Target, the putative transcriptional regulator Nlp from Hyphomicrobiales: MAKPQKWDRHAILGELRRRGMTLTRLAELNNVSPGGFRTIWTRPNSNSESIIAAFLEVPVETLFPDRYPKSRSTVLAPEFLDAKTKAAA

Starting nanobody, numbered sequentially along the chain: EVQLVESGGGVVQPGGSLRLSCAASGFISSLGLLYWYRQAAGIERELIASIYGDDFTNYVDSVKGRFTISRDNSENTMYLQMNSLRAEDTGLYYCAKINKSRAALLGLSPEDLLVWGQGTLVTVSS

The predicted pose of the binder on its target:
Amino acid sequence: MAKPQKWDRHAILGELRRRGMTLTRLAELNNVSPGGFRTIWTRPNSNSESIIAAFLEVPVETLFPDRYPKSRSTVLAPEFLDAKTKAAA
Amino acid sequence: EVQLVESGGGVVQPGGSLRLSCAASGFISSLGLLYWYRQAAGIERELIASIYGDDFTNYVDSVKGRFTISRDNSENTMYLQMNSLRAEDTGLYYCAKINKSRAALLGLSPEDLLVWGQGTLVTVSS
Repeated sequence: MAKPQKWDRHAILGELRRRGMTLTRLAELNNVSPGGFRTIWTRPNSNSESIIAAFLEVPVETLFPDRYPKSRSTVLAPEFLDAKTKAAA
Repeated sequence: EVQLVESGGGVVQPGGSLRLSCAASGFISSLGLLYWYRQAAGIERELIASIYGDDFTNYVDSVKGRFTISRDNSENTMYLQMNSLRAEDTGLYYCAKINKSRAALLGLSPEDLLVWGQGTLVTVSS
């Protein structure tokens, strides 16, 4: 099973399906709303993102590099977070 | 393949506490998903708590505030601290993890995707 060089939406969904998993089944296994799971492509949700990452055994910041870091273990100042997430903005 | 063994079940009065342990006999990824389920007589197994990554946990409403899931990756062990126990908490308690090899097989139900322990019995009675 080849690891994709870039984890976009299609790569994540493809890898889930290759492993016999769908977002709906994964949501059911974890007792969370499938609707909230399916909308992660347009609406960030750290809980859903973390569950998908845990199933794939890939760090969540690797799966969603444009959404992380935002760990509460290391809280960055808002200005630093803005500069990092809006590089050259 | 990983084997899971639950322990810590017993008989306790309402309002009491128990701490369940789930020991794994093989490698468990520190990033992976681990679960506690319970099954009362005549009822299907019910997911009650899950833990994934370092700090992420989920609970069903009936146990939230009373039960705490945790894990110690250095000991390959997951715990369920159960406080303020009620008669309705009586049942067989299982730990579980996703079996990735079985996930690729067609036709399996969600429950068949999990590796299960043997269960540990919790009885809450006056």

All structures and binding outcomes here are computational estimates, and none has been measured.

The first mutant carries G32F, Y52L and L108Q, and the model suggests that these leave affinity lower than before. In the starting binder, Gly32 grazes target Ala54, Tyr52 rests on target Ser50 and Ala54, and the Leu108 backbone hydrogen-bonds to target Arg25. The mutant cannot be placed reliably, so its contacts are unknown, but a phenyl ring may not fit where glycine sits. The starting design remains the template, the best design so far on which each mutant is built.

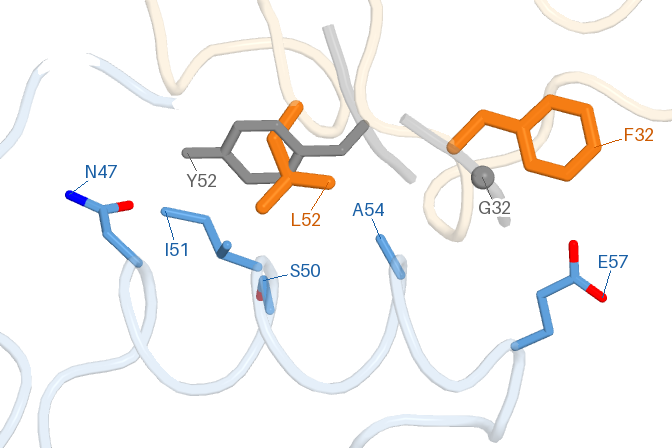
Binder changes Y52L and G32F near target Ser50, Ala54 and Glu57, with old side chains gray, new ones orange and target residues blue. In every panel, a dashed line is a polar contact in that particular model; a bond that most other predictions lack is treated as absent in the text.

In our computational screen, G32V with Y35I and K100N is predicted to weaken binding. The template's Tyr35 hydrogen-bonds to target Asn30, and its Lys100 forms a salt bridge with target Glu57. No dependable complex emerges for the mutant. Isoleucine has no hydroxyl and asparagine no charge, so the loss of both polar links is a plausible cause.

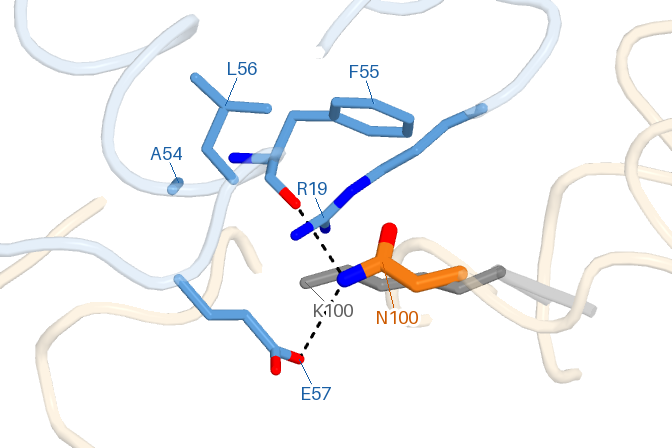
Binder change K100N beside target Arg19, Phe55 and Glu57.

The S29T/F56M mutant's predicted affinity decreases. Binder Ser29 in CDR1 lies against target Glu57, and binder Phe56 in CDR2 against target Ser50. Threonine adds a methyl group and methionine replaces a rigid ring with a flexible chain, but with the binding mode unresolved, the contacts do not say which matters.

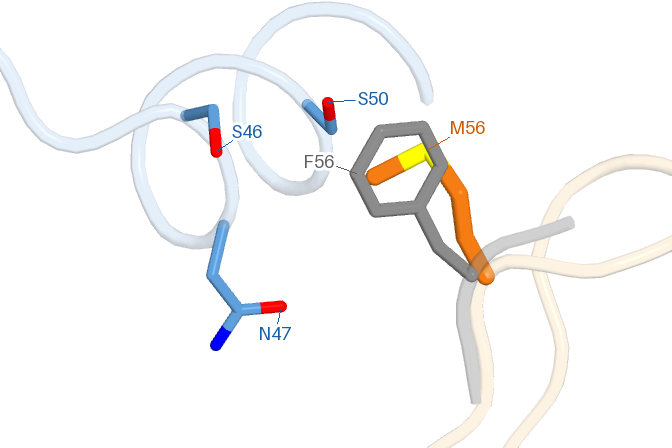
Binder change F56M, overlaid on the template's pose, near target Ser46, Asn47 and Ser50.

For A104D, L108Y and L114Y, all in CDR3, the computed call is worse. In the template, Ala104 skims target Arg19 and Gly20, Leu108 bonds to target Arg25 through its backbone, and Leu114 meets target Leu29. Aspartate near an arginine could form a salt bridge, but there is no trustworthy pose to show one. The larger, more polar tyrosine at 114 may disturb the leucine pairing.

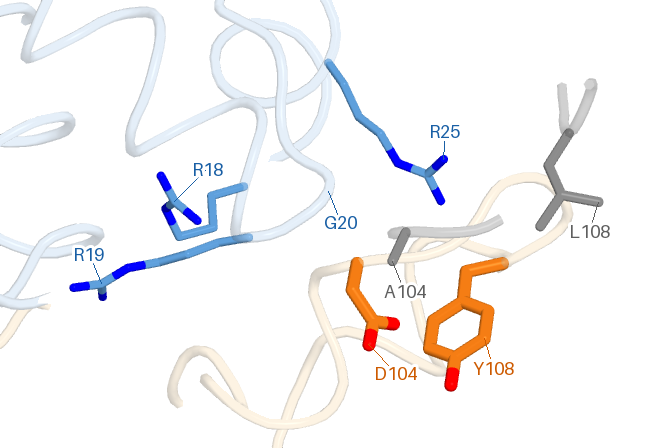
Binder changes A104D and L108Y with target Arg19, Gly20 and Arg25.

The model suggests that L33F with K100W lowers affinity. Binder Leu33 sits on Ala54 in a target helix, while binder Lys100 pairs with target Glu57. Both become bulky aromatics, and the mutant finds no convincing position on the target. Crowding, the lost charge or both could be responsible.

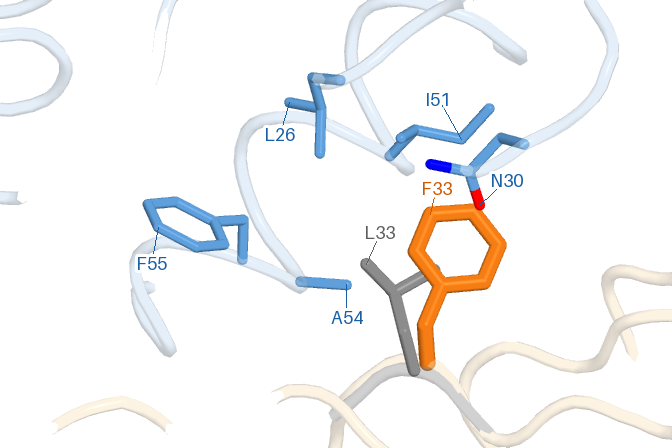
Binder change L33F, superimposed on the template's pose, among target Leu26, Ala54 and Phe55.

In the screen, L31R with A104P is predicted to strengthen binding. Binder Leu31 leans on target Glu57, whereas the new Arg31 only brushes target Ala54 and Glu61. Pro104 keeps alanine's light touch on target Arg19 and Gly20, and elsewhere binder Phe56 gains contact with target Ser46. A positive charge may suit the target's acidic stretch, and proline may stiffen CDR3, though the two effects cannot be separated. This mutant becomes the template.

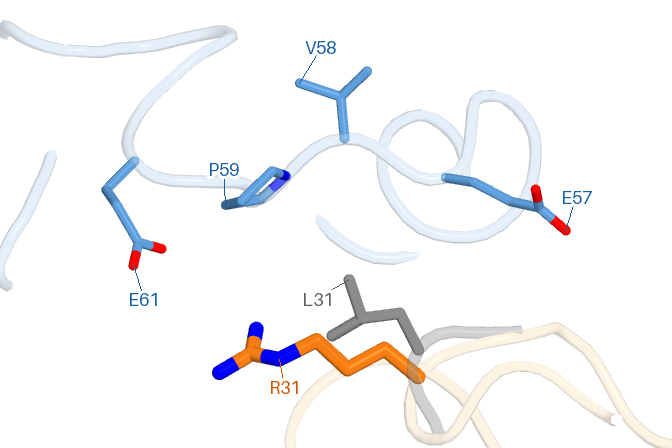
Binder change L31R alongside target Glu57, Val58, Pro59 and Glu61.

The Y35W/Y52L mutant's modelled affinity falls sharply. In the new template, Tyr35 still hydrogen-bonds to target Asn30, while Tyr52 bonds to target Asn47 and covers target Ser50 and Ile51. The mutant has no well-defined placement. Each tyrosine offers a flat ring tipped with a hydroxyl, a combination that probably suits this partly polar surface and that neither replacement reproduces.

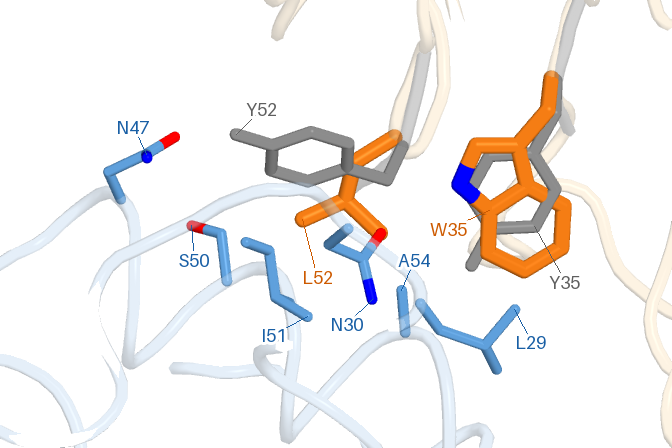
Binder changes Y52L and Y35W, laid onto the template's pose, near target Asn30, Asn47, Ser50 and Ile51.

For G32S, Y35M and K100T, the predicted call is far worse. The template's Gly32 lies close to target Ala54, and its Tyr35 bonds to target Asn30. Binder Lys100 hydrogen-bonds to the backbone of target Phe55 and touches target Glu57, although it also approaches the like charge of target Arg19. The mutant's contacts are uncertain, but any relief of that repulsion seems outweighed by lost hydrogen bonds or added bulk at 32.

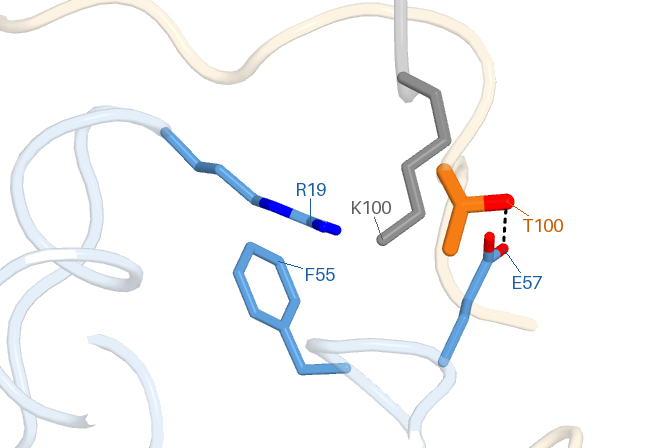
Binder change K100T with target Arg19, Phe55 and Glu57.

The model suggests that Y52L with F56S leaves affinity lower than the template's. Together these two CDR2 rings cover target Ser46, Asn47, Ser50 and Ile51. Shrinking both at once may leave too little surface against that patch, and it removes the hydroxyl available to target Asn47. No reliable structure is available to check this.

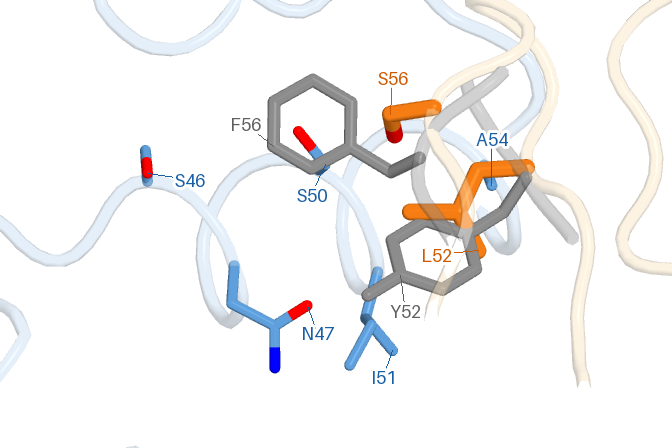
Binder changes Y52L and F56S facing target Ser46, Asn47, Ser50 and Ile51.

In our screen, L33F with P104M is predicted to weaken binding. The template's Leu33 fits against target Ala54 and Phe55, and its Pro104 lies at the edge of target Arg19 and Gly20. The mutant does not settle into a clear pose. Phenylalanine at 33 again accompanies a loss, which hints at limited room, though a looser CDR3 could also contribute.

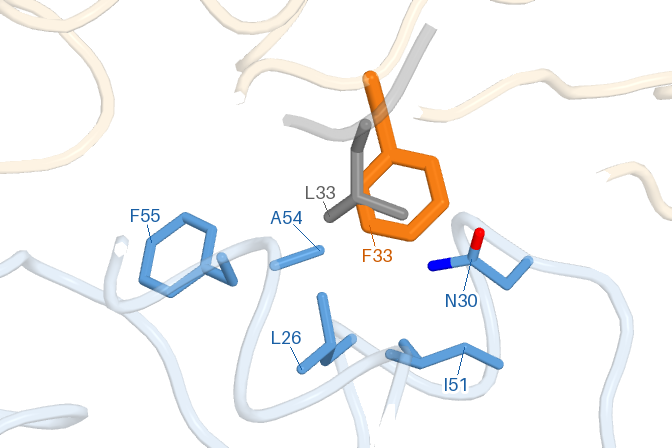
Binder change L33F surrounded by target Leu26, Asn30, Ile51, Ala54 and Phe55.

The L33E/Y52W/N58Q mutant's expected affinity drops steeply. Before the changes, binder Leu33 contacts target Ala54 and Phe55, binder Tyr52 bonds to target Asn47, and binder Asn58 just reaches target Val32. The new arrangement is unresolved. Burying glutamate against nonpolar side chains is generally costly, making it a likely contributor, and tryptophan may fit poorly in the tyrosine's place.

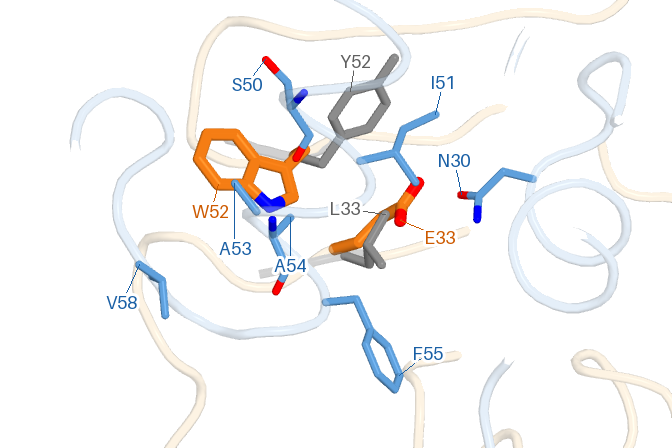
Binder changes Y52W and L33E, overlaid on the template's pose, near target Ser50, Ile51, Ala54 and Phe55.

For I98M, P110M and L114G, the model's call is far worse. In the template these CDR3 residues form a hydrophobic face, with Ile98 on target Phe55, Pro110 on target Glu28 and Leu29, and Leu114 on that same leucine. The mutant cannot be positioned with confidence. Glycine removes a side chain and both methionines add flexibility, so the face probably loses its shape.

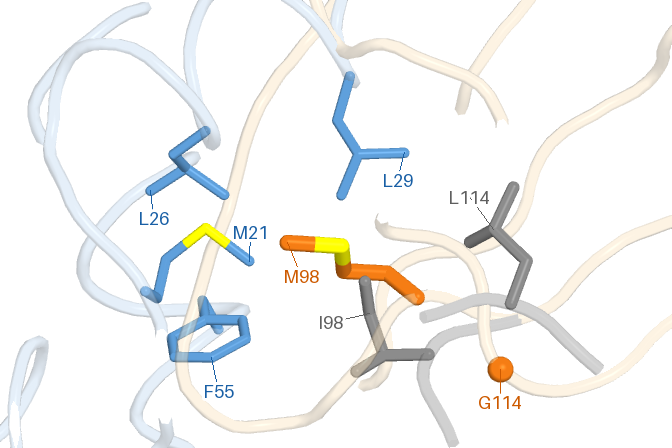
Binder changes I98M and L114G, set on the template's pose, with target Leu26, Leu29 and Phe55.

The model suggests that F56I with A103S leaves affinity higher than before. Binder Phe56 spreads over target Ser46, Asn47 and Ser50, whereas Ile56 only grazes Ser50. Binder position 103 has no lasting target contact as either alanine or serine. The contacts do not explain the gain, but they imply that a ring at 56 is dispensable. Both changes enter the template.

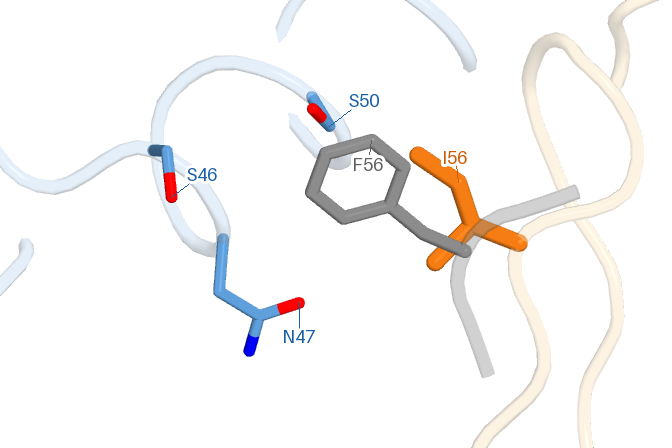
Binder change F56I beside target Ser46, Asn47 and Ser50.

In the screen, the combination of L33F, I98F and P104Q is predicted to weaken binding greatly. The template's Leu33 and Ile98 converge on target Phe55, and its Pro104 now rests on target Gly20. No credible pose results for the mutant. Two extra rings around one target phenylalanine may overfill the space, and losing the proline may add to the cost.

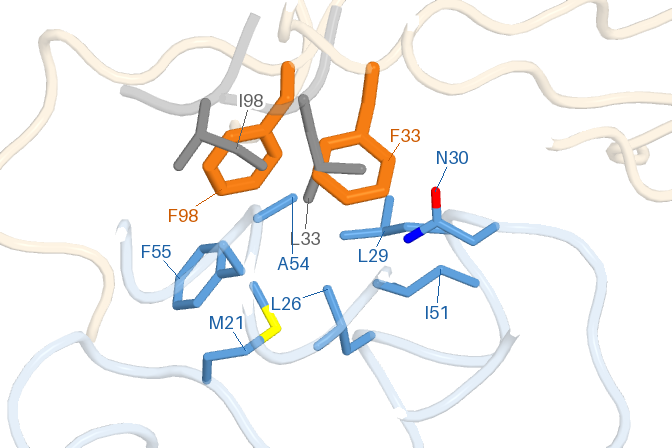
Binder changes L33F and I98F near target Leu26, Leu29, Ala54 and Phe55.

The L33I/R102L/L106S mutant's predicted affinity increases greatly. Binder Ile33 keeps leucine's contacts with target Ala54 and Phe55. Leu102 lightly touches target Arg19, Gly20 and Met21, where Arg102 has no stable contact, and position 106 stays off the target. Elsewhere, binder Arg31 settles along target Glu57, Val58 and Pro59, while binder Tyr52 gives up its bond to target Asn47 and its packing on target Ser50. Isoleucine may fit better at the same volume, and removing a positive charge near target Arg19 may help, but no single change can take the credit. All three pass into the template.

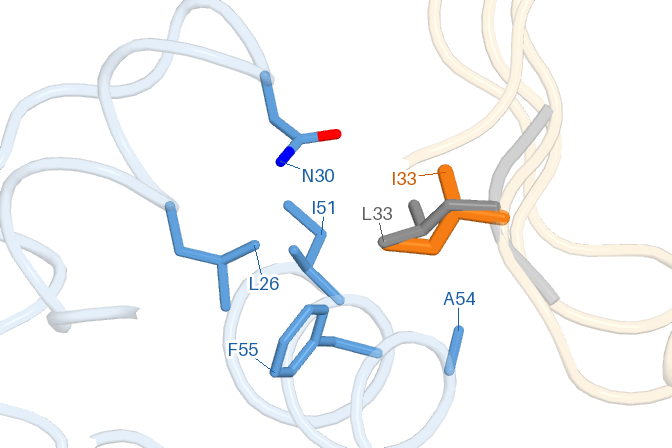
Binder change L33I among target Leu26, Ile51, Ala54 and Phe55.

For G32S, N58S and S101R, the computed call is far worse. Binder Ser32, like the glycine, only skims target Ala54 and Glu57, and position 101 makes no steady contact before or after. The template's Asn58 hydrogen-bonds to target Asn47, a link the shorter Ser58 does not make, and binder Ser29 also loses its packing against target Glu57. These losses on separate parts of the interface may account for the drop.

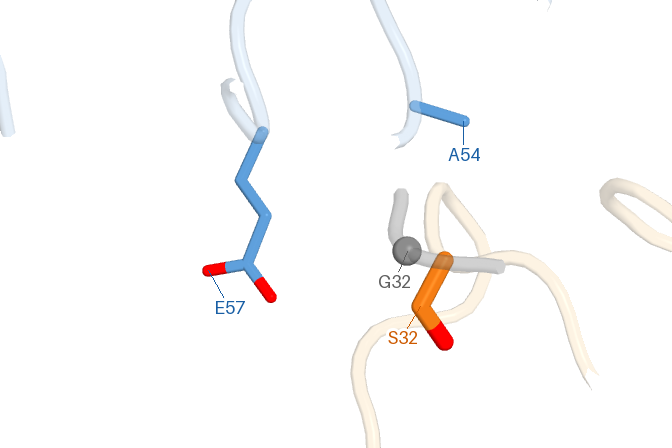
Binder change G32S next to target Ala54 and Glu57.

The model suggests that G32S with L108S leaves affinity lower. This time binder Ser32 gains a hydrogen bond to target Glu57. However, Ser108 scarcely reaches target Arg25, which Leu108 lies against. Binder Tyr52 also loses its hydrogen bond and packing with target Asn30, and binder Ile56 its packing with target Ser50. The new bond apparently cannot repay what is lost elsewhere.

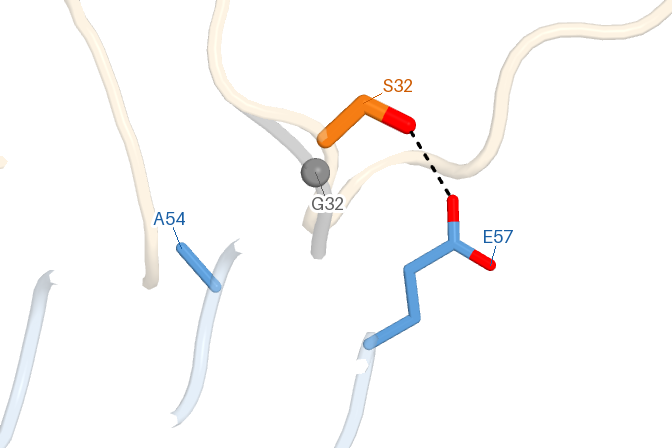
Binder change G32S with target Ala54 and Glu57.

In our screen, R31F with L102E is predicted to weaken binding severely. Binder Phe31 retains arginine's contacts with target Glu57 and Pro59, but not with Val58, and offers the acidic loop no charge. Glu102 loses leucine's light contact with target Arg19, Gly20 and Met21, forming no steady salt bridge with the arginine. Binder Asn58 also loses its bond to target Asn47. Any of these could contribute, and the template stands.

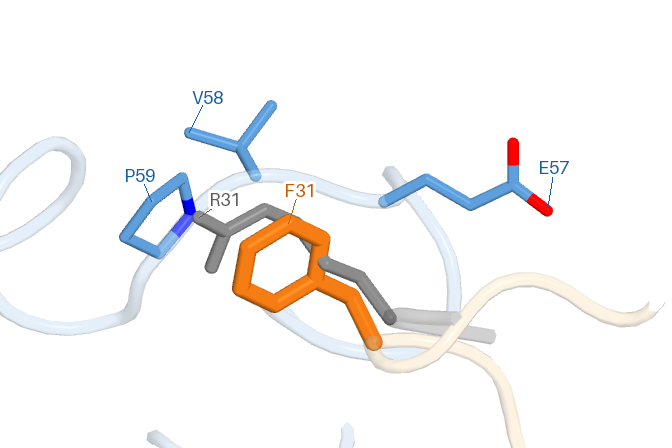
Binder change R31F against target Glu57, Val58 and Pro59.

The best design overall carries L31R, L33I, F56I, R102L, A103S, A104P and L106S. It is predicted to bind far better than the start, with moderate confidence in the modelled interface.

Final sequence: EVQLVESGGGVVQPGGSLRLSCAASGFISSRGILYWYRQAAGIERELIASIYGDDITNYVDSVKGRFTISRDNSENTMYLQMNSLRAEDTGLYYCAKINKSLSPLSGLSPEDLLVWGQGTLVTVSS

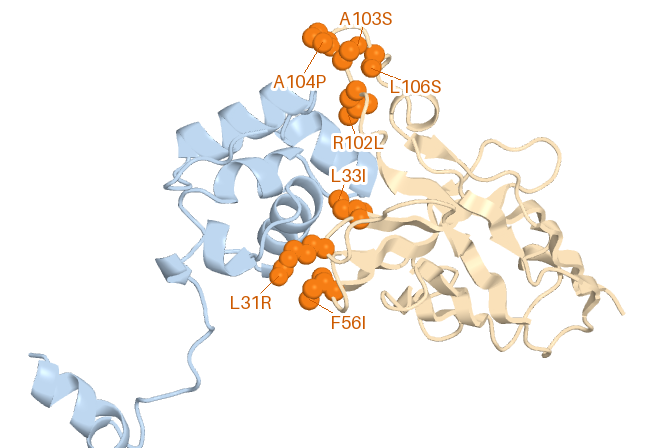
The whole final complex, with the target pale blue, the binder pale orange and side chains that differ from the start as orange spheres.

The predictions favor a binder that covers target Leu29, Ala54 and Phe55 with medium-sized aliphatic side chains. Binder Ile33, Ile98, Leu113 and Leu114 do this, and Leu108 extends the face to target Arg25. The target's asparagines appear to suit hydrogen-bonding partners: binder Tyr35 and Tyr52 for Asn30, and binder Asn58 for Asn47. Nearby, framework Leu47 rests on target Asn30 and Asn31, and binder Ile56 suffices for target Ser50. At the edges, the favored design places Ser29 and a long, positive Arg31 by the target's Glu57 loop, and uncharged Leu102 and Pro104 near target Arg19 and Gly20.

The predictions disfavor mutants that add a side chain at binder position 32, put phenylalanine or glutamate at 33, replace either interface tyrosine or Lys100, or alter the aliphatic residues at 98, 108 and 114. Because every mutant combines changes, these preferences are inferences. Taken together, they favor a close hydrophobic fit and preserved hydrogen bonds over added aromatic bulk.